# Swapping residues in a nanobody against hydroxypyruvate isomerase

Target, bacterial hydroxypyruvate isomerase: MTGKLKPSVCIDAVFGDLSVTDAVKRVHDTGIDAFEFWGWWDKDLAEIKRARDDHNMAISACCTKFVSLVDPAVRSDYLNGLEESIAAAKDLDCHTLISQVGDFRKGVPRAEQHDALVDGLTAAAALLEGTDITLVIEPLNELVDHAGYYLIHSDEAFQIVDKVNSPNVRVVFDIYHQQISEGHLIERITSGIDRIGHFHAAGNPGRHELDRGEIHYPSVFAAIAETNYQGYVGLEYWPVEPAEVGLNRIKTWFE

Starting nanobody, numbered sequentially: QVQLQESGGGLVQPGGSLRLSCAASGSVSNLAYMGWYRQTPGNQRELVATINPYGYARYADSLKGRFTISRENAENTVYLQMNSLKPEDTAIYYCKYTSPSRNDYLLHYWGQGTQVTVSS

Computed backbone of the complex, before any changes:
């Protein structure tokens, strides 16, 4: 590992049993300087800001409200939720919003759903214009975790981002999900790196610590570090050992 | 919705033992965290122990190895074995159940509490 990758801990996954206050303290105690979480709406924003400030932490990402983008009938609801999420992100000094796109709509041609995503994200980009916030769409695996989800493959995500053509719209590349869906990780990451605004990582099988399973993360991280990527790598996994032990064991991979 | 049924509380002499249990039913998840909190009058609930879906446990530092949390996933049940009980362990003990949703947010459920009294 030769790069200066910036790890972040997803507290809702790694420390989902703890309060925000306790989880952020544990992240800080491992020497990792950033955390992320899923829903801002299920948390006390004042508590988040205190925990951030008490430990001089960065907030690397959180999610938009969950409304389908593949369905034009609810696009206005998605955009309203995005406005709320932008306000929350500004309040938190968080510059990345993660968005799911919704489930595949049976009986609707796939090309029509692809176009609905492009149109919806173009409208989303207009709301983000002038901000320093990046909205990242997330391909997910349908085999294990997200049966029926629309956006599975990274090349479609990259194509959508290219069509939207906004600096505020990128992809979160979840290495765990994409290993399950398509593999060929280093080639896909390095060829698409300019379209990637965030990473997530977990071991596979099991979605446990990164040094468990069949993904060779030292090689993947070395490849990312050789690009000009400046963002975070979010650790989003379910521990099977003390989380601090697992985090300390892998954190040298980011140095 | 998840329903939590706690049992095992009661009155015990100092140095004694109790085993609490909490069974979850309803819309249960195999990815849920389960745990125990306790509350004395005039204070906030404090963590006693949690256990993740895979059996990794966390404990409050003050317990010094006297308590053990375990879970039975087939029964969606969490246990708290409390040994060497002291009068300061007297509290209402609450089961907590935390489950991720499919859309990546957390759902939190609390039991109604069971009283543990360690006679002085």
């Amino acid at each position: 590992m030769t790069g200066k990758l910036k790890p972040s801990v997803c507290i809702d996954a790694v420390f989902g049993d703890l309060s925000v206050t306790d989880a952020v303290k544990r992240v800080h105690d491992t020497g990792i300087d950033a955390f992320e979480f899923w829903g801002w709406w299920d948390k006390d924003l004042a508590e988040i800001k205190r925990a951030r400030d008490d430990h001089n932490m960065a907030i690397s990402a959180c999610c938009t409200k969950f409304v389908s983008l593949v369905d034009p009938a609810v696009r206005s609801d998605y955009l309203n939720g995005l406005e709320e999420s932008i306000a929350a992100a500004k309040d938190l000094d968080c510059h990345t919003l993660i968005s799911q796109v919704g489930d595949f709509r049976k009986g609707v041609p796939r090309a029509e759903q692809h176009d609905a995503l492009v149109d919806g994200l173009t409208a989303a980009a207009a709301l983000l214009e002038g901000t320093d916030i990046t909205l990242v769409i997330e391909p997910l695996n349908e085999l294990v975790d997200h049966a029926g989800y629309y956006l599975i493959h990274s090349d479609e995500a990259f194509q959508i981002v290219d069509k939207v053509n906004s600096p505020n719209v990128r992809v979160v590349f979840d290495i765990y999900h994409q290993q399950i869906s398509e593999g060929h990780l280093i080639e896909r990451i390095t060829s698409g790196i300019d379209r990637i605004g965030h990473f997530h990582a977990a071991g596979n099988p099991g979605r446990h610590e990164l040094d468990r399973g069949e993904i060779h993360y030292p090689s993947v991280f070395a490849a990312i570090a050789e690009t000009n990527y400046q963002g975070y790598v979010g650790l989003e996994y379910w521990p099977v050992e003390p989380a601090e032990v697992g985090l300390n064991r892998i954190k040298t991979w980011f140095e | 919705q998840v329903q939590l049924q706690e049992s095992g509380g009661g009155l015990v002499q100092p140095g004694g033992s109790l085993r609490l249990s909490c069974a979850a039913s309803g819309s249960v998840s195999n990815l849920a965290y389960m745990g125990w909190y306790r509350q004395t009058p005039g204070n906030q609930r404090e963590l006693v122990a949690t256990i993740n879906p895979y059996g990794y446990a966390r404990y409050a530092d003050s317990l010094k190895g006297r308590f053990t949390i375990s879970r039975e996933n087939a029964e969606n049940t969490v246990y708290l074995q409390m040994n060497s009980l002291k009068p300061e362990d007297t509290a209402i003990y609450y089961c907590k159940y935390t489950s991720p949703s499919r859309n990546d947010y957390l759902l939190h459920y609390w039991g109604q509490g069971t009283q543990v009294t360690v006679s002085s």

All structures and binding effects here were computed rather than measured.

## Y54F and R102V

Binder Y54 lay against target H208, W238 and V240, while binder R102 salt-bridged target D103 and hydrogen-bonded to the A147 backbone. Swapping in phenylalanine and valine hurt predicted binding, so the starting design remained the reference, the one to beat.

No reliable pose emerged. Valine cannot form arginine's salt bridge, a plausible cost, though either swap could be responsible.

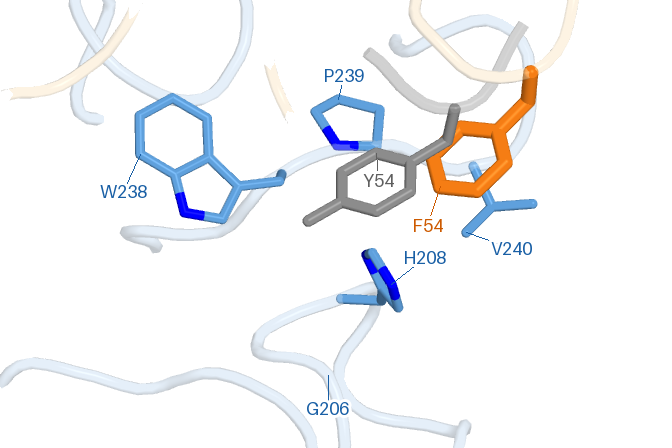
Y54F near target H208, W238 and V240, with the old side chain gray, the new one orange and target residues blue. Throughout, dashed lines are the polar contacts of just the one model drawn; a bond that most other predictions lack is treated as absent in the text.

## Y33F and Y54E

Binder Y33 touched target G16, D17 and W238 and hydrogen-bonded to the A13 backbone; binder Y54 rested on target H208, W238 and V240. With these swaps, modelled binding got better, and the candidate became the reference.

F33 kept the packing without the hydrogen bond, and E54 retained target H208 and V240. Apparently neither the hydroxyl at 33 nor the ring at 54 was essential, though the contacts don't explain the gain.

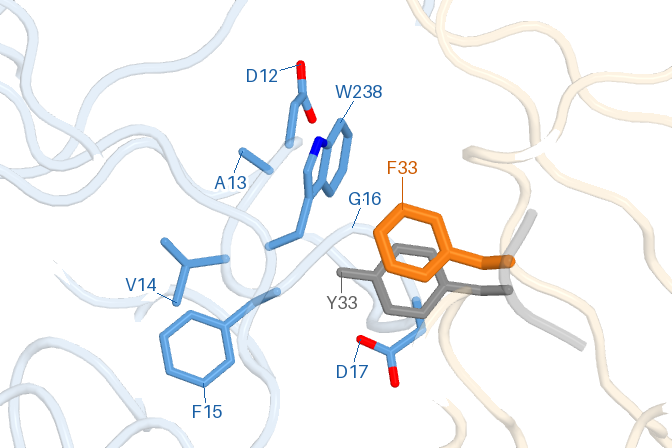
Y33F beside target A13, G16, D17 and W238.

## F33R and E54T

Binder F33 covered target G16, D17 and W238, and binder E54 met target H208 and V240. The verdict on predicted binding: much worsened.

The candidate could not be placed with confidence and was dropped. Arginine may have been a poor substitute for a flat, nonpolar ring, even with target D17 nearby.

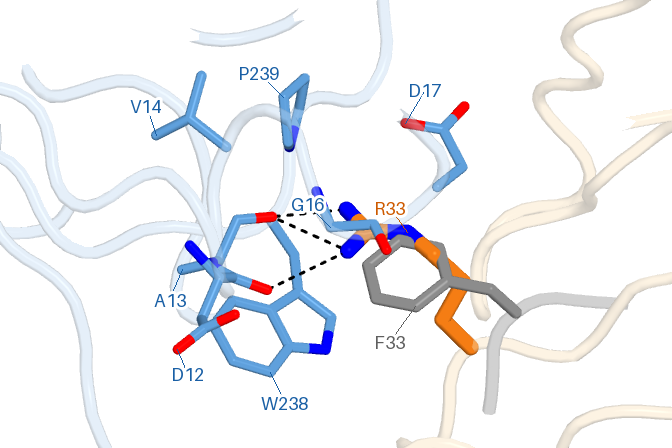
F33R near target G16, D17 and W238.

## Y56G and Y105I

Binder Y56 leaned on target E241 and P242, and binder Y105 on target W41 and F66. The computed outcome was a strongly destabilized complex, leaving the reference in place.

There was no dependable pose to inspect. Glycine removes a side chain and loosens the backbone, which may have mattered, but its effect cannot be separated from Y105I.

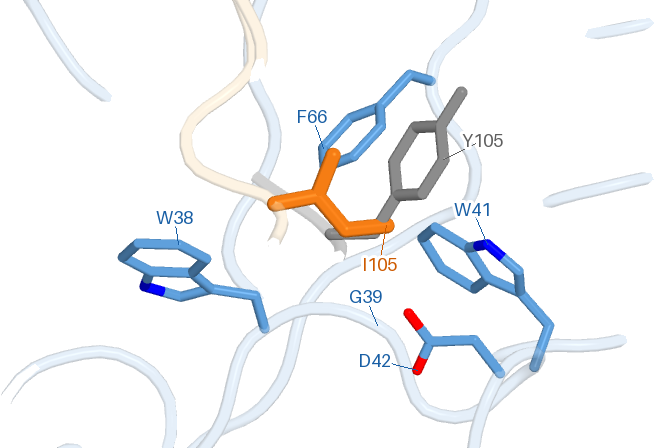
Y105I beside target W41 and F66.

## A32V, Y56V and P100R

In the binder, A32 had no stable contact, Y56 touched target E241 and P242, and P100 touched target W38 and W238. Predicted binding increased, and all three swaps entered the reference.

V32 and R100 both met target W238, while V56 sat against target V240 and E241. Binder R102 gained a backbone hydrogen bond to target H146, and binder D104 no longer lay near the like-charged target E138. These changes may have outweighed putting R100 near positive target R207 and losing contacts with target W41 and D42.

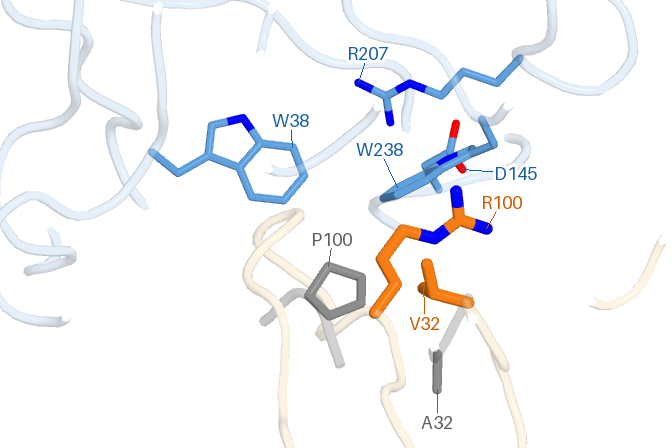
P100R and A32V near target W38, R207 and W238.

## V56Y, R102Y, Y105I and L107E

Binder V56 contacted target V240 and E241, and binder R102 held target D103, H146 and A147. Binder Y105 rested on target F66, while binder L107 had no regular partner. Together, the swaps hurt predicted binding and were discarded.

Y56 returned to target E241 and P242, I105 kept target F66, and E107 stayed unengaged. Y102 still reached all three partners, but a hydrogen bond replaced the salt bridge and the backbone bond to target H146 disappeared. That weaker anchoring may have contributed.

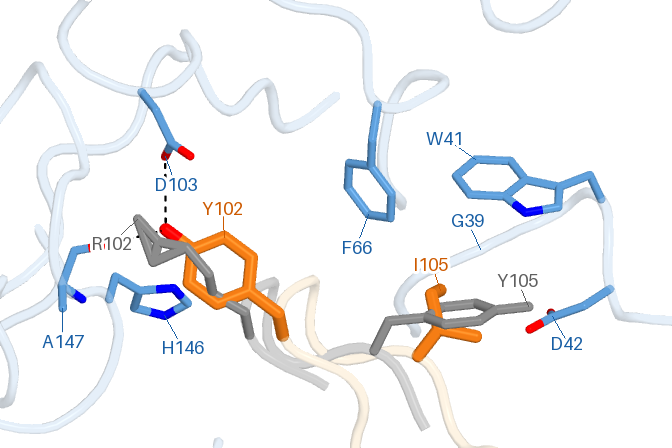
R102Y and Y105I with target F66, D103, H146 and A147.

## V32F and D104L

Binder V32 sat on target W238, and binder D104 on target W38. When it came to this pair, modelled binding got far worse, so the reference stood.

Both replacements kept their tryptophan partners. Binder R58 gained a salt bridge to target E244, but binder N103 lost a backbone hydrogen bond to target Q100. Leucine may have suited the polar surroundings near target R207 poorly, or phenylalanine may have been too bulky.

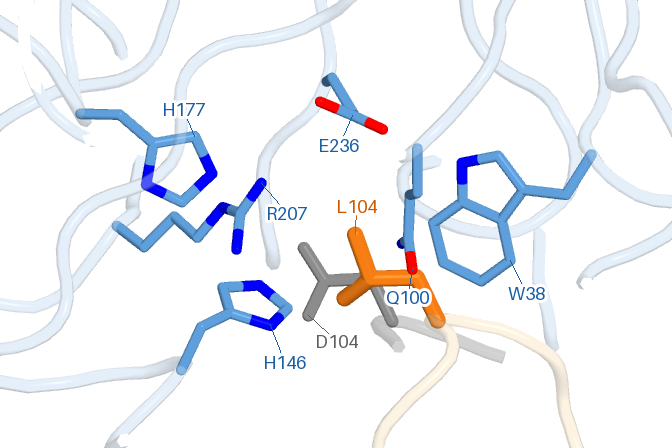
D104L among target W38, Q100, R207 and E236.

## F33L, N52T, D104P and Y105R

Binder F33 touched target G16 and D17, and binder N52 hydrogen-bonded to the target's P239 backbone. Binder D104 and Y105 met target W38 and F66, respectively. The computed verdict was much weaker binding, and nothing was kept.

Without a trustworthy pose, the cause stayed open. Proline could have distorted the binder's CDR3 loop, but three other contacting residues changed too.

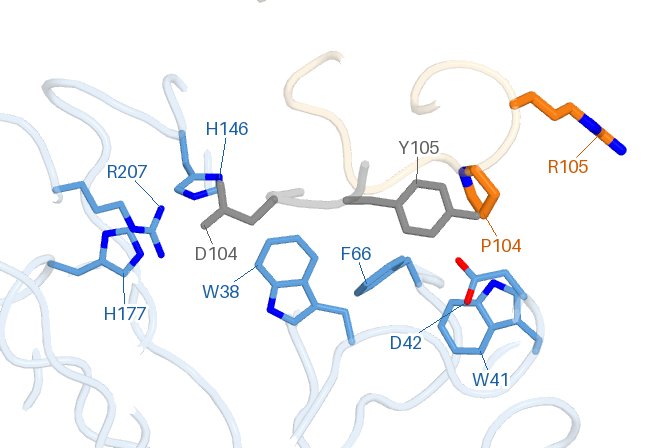
D104P and Y105R laid onto the earlier design's pose, near target W38, F66 and R207.

## N52S, P53E, S101G and Y105I

Binder N52 bonded to the backbone of target P239, and binder Y105 lay on target F66. Binder P53 and S101 had no lasting contacts. The outcome was a more stable predicted complex, which became the reference.

S52 only grazed target P239, I105 kept target F66, and E53 and G101 found no steady partners. Binder R58 gained a salt bridge to target E244, but that had also appeared in the unsuccessful V32F/D104L candidate. The contacts alone don't explain the improvement; altered loop flexibility might.

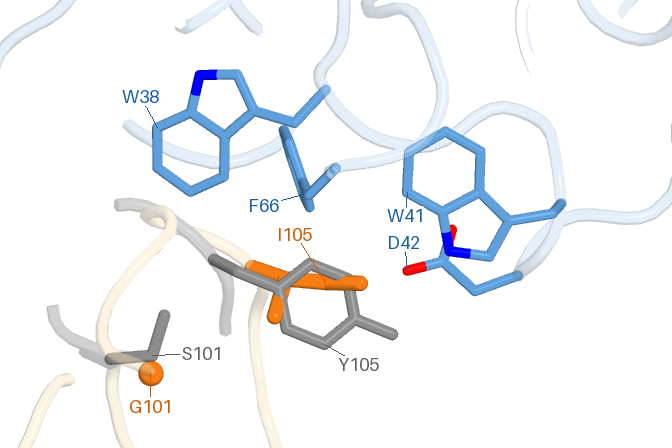
Y105I and S101G near target W38, W41 and F66.

## F33Y, E54F and V56Y

Binder F33 contacted target G16 and D17, while binder E54 and V56 together covered target H208 and V240 through P242. Predicted binding decreased sharply, and the reference was retained.

Y33 and F54 kept the same partners, but Y56 touched only target P242, and binder R58 lost its packing against target D17. Two large rings may have fitted this stretch less well than glutamate and valine.

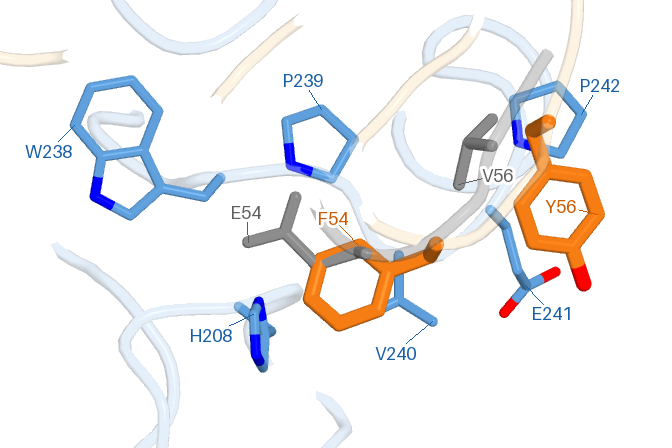
E54F and V56Y beside target H208, V240, E241 and P242.

## A57T and L107E

Neither A57 nor L107 of the binder touched the target consistently. The swaps were roughly neutral for predicted binding and were not carried forward.

T57 and E107 also made no steady contact, which probably explains the tolerance.

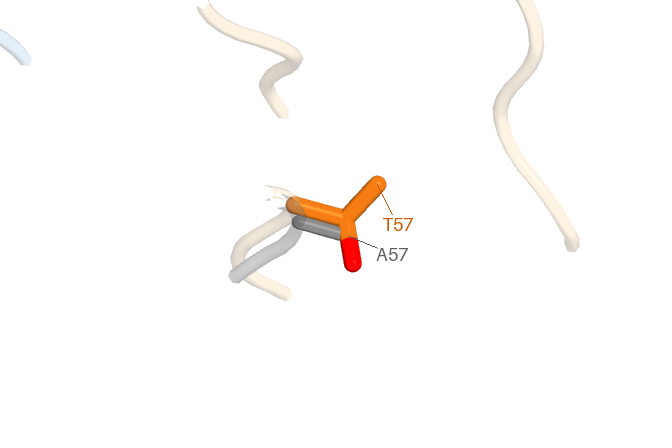
A57T, with no target residue close enough to draw.

## F33Y and R58Y

Binder F33 lay over target G16 and D17. Binder R58 pressed against target F15, D17 and L18 and salt-bridged D17 and E244, despite target R26 nearby. Here, modelled binding got far worse, and the candidate was set aside.

The pose shifted: Y33 moved to target W238 and P239, and Y58 to target E241 and P242. Binder Y37 and T50 lost their hydrogen bonds to target D17, which paired with binder K96 instead. Arginine had probably helped hold the nanobody in register, since the previous candidate carried F33Y without this shift.

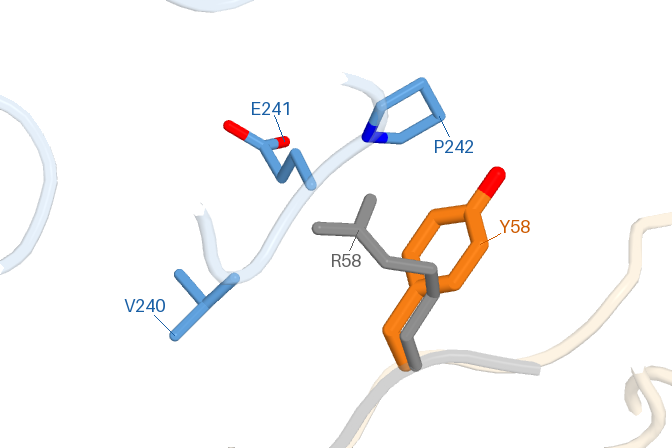
R58Y near target V240, E241 and P242, with the old binder laid onto the new pose.

## S52A, R58Q, D104P and L106Y

Binder S52 brushed target P239, and binder R58 bridged target D17 and E244. Binder D104 touched target W38 and by now salt-bridged R207, while binder L106 contacted target D12, G16 and W38. The verdict was far poorer predicted binding, so the reference held.

No convincing pose was found. Removing the charges behind salt bridges in two separate loops was a likely contributor.

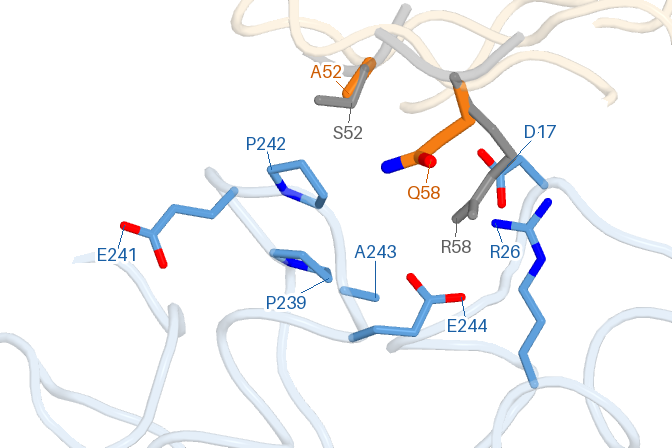
R58Q and S52A near target D17, R26, P239 and E244.

## T50N, E54H, N103Y and D104I

Binder T50 hydrogen-bonded to target D17, and binder E54 touched target H208 and V240. Binder N103 met target F66 and Q100, and binder D104 engaged target W38 and R207. The modelled outcome was a greatly destabilized complex, and the swaps were rejected.

N50 and H54 preserved their contacts. Binder Y103 touched target Q100, L140 and Y149 and hydrogen-bonded to target D103. I104 packed against target W38, R207 and W238 without the salt bridge, suggesting that added packing could not replace charge pairing, though no swap was tested alone.

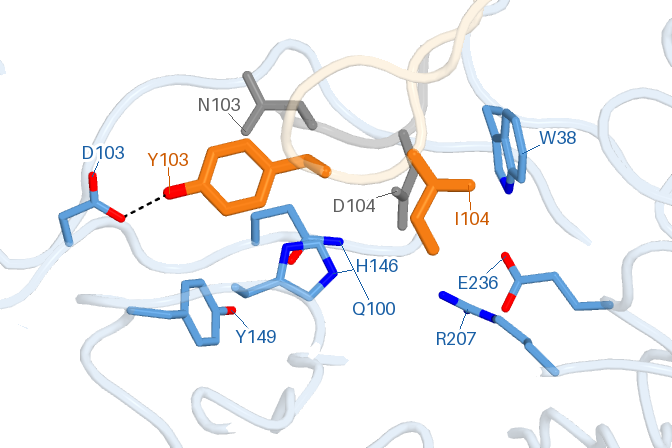
N103Y and D104I among target W38, Q100, D103, Y149 and R207.

## What the predictions favor

The best design came from the N52S/P53E/S101G/Y105I candidate, which also carried A32V, Y33F, Y54E, Y56V and P100R. Its predicted binding was far better than the starting nanobody's, with a confidently modelled interface.

Final sequence: QVQLQESGGGLVQPGGSLRLSCAASGSVSNLVFMGWYRQTPGNQRELVATISEEGVARYADSLKGRFTISRENAENTVYLQMNSLKPEDTAIYYCKYTSRGRNDILLHYWGQGTQVTVSS

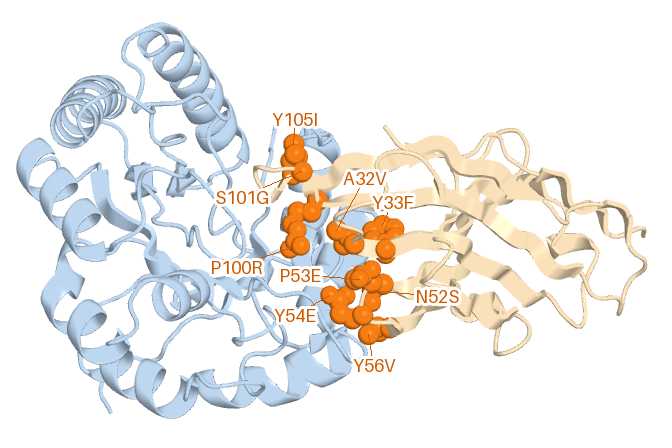
The final complex, with the target pale blue, the binder pale orange and side chains that differ from the start as orange spheres.

Because swaps always came in groups, individual preferences are inferences. The predictions favor three charged binder anchors: R58 for target D17 and E244, R102 for target D103, and D104 for target R207. Every candidate that replaced one fared worse. Binder Y37 and T50 add hydrogen bonds to target D17.

Around those anchors, they favor phenylalanine at binder 33 over target G16 and D17, valine at 32 and arginine at 100 against target W238, and glutamate at 54 with compact valine at 56 around target V240. Hydrophobic binder I105 and L106 cover target F66 and W38, respectively.

They argue against neutralizing the anchors, putting arginine or leucine at binder 33, restoring large rings at 54 and 56, or trimming 56 all the way to glycine.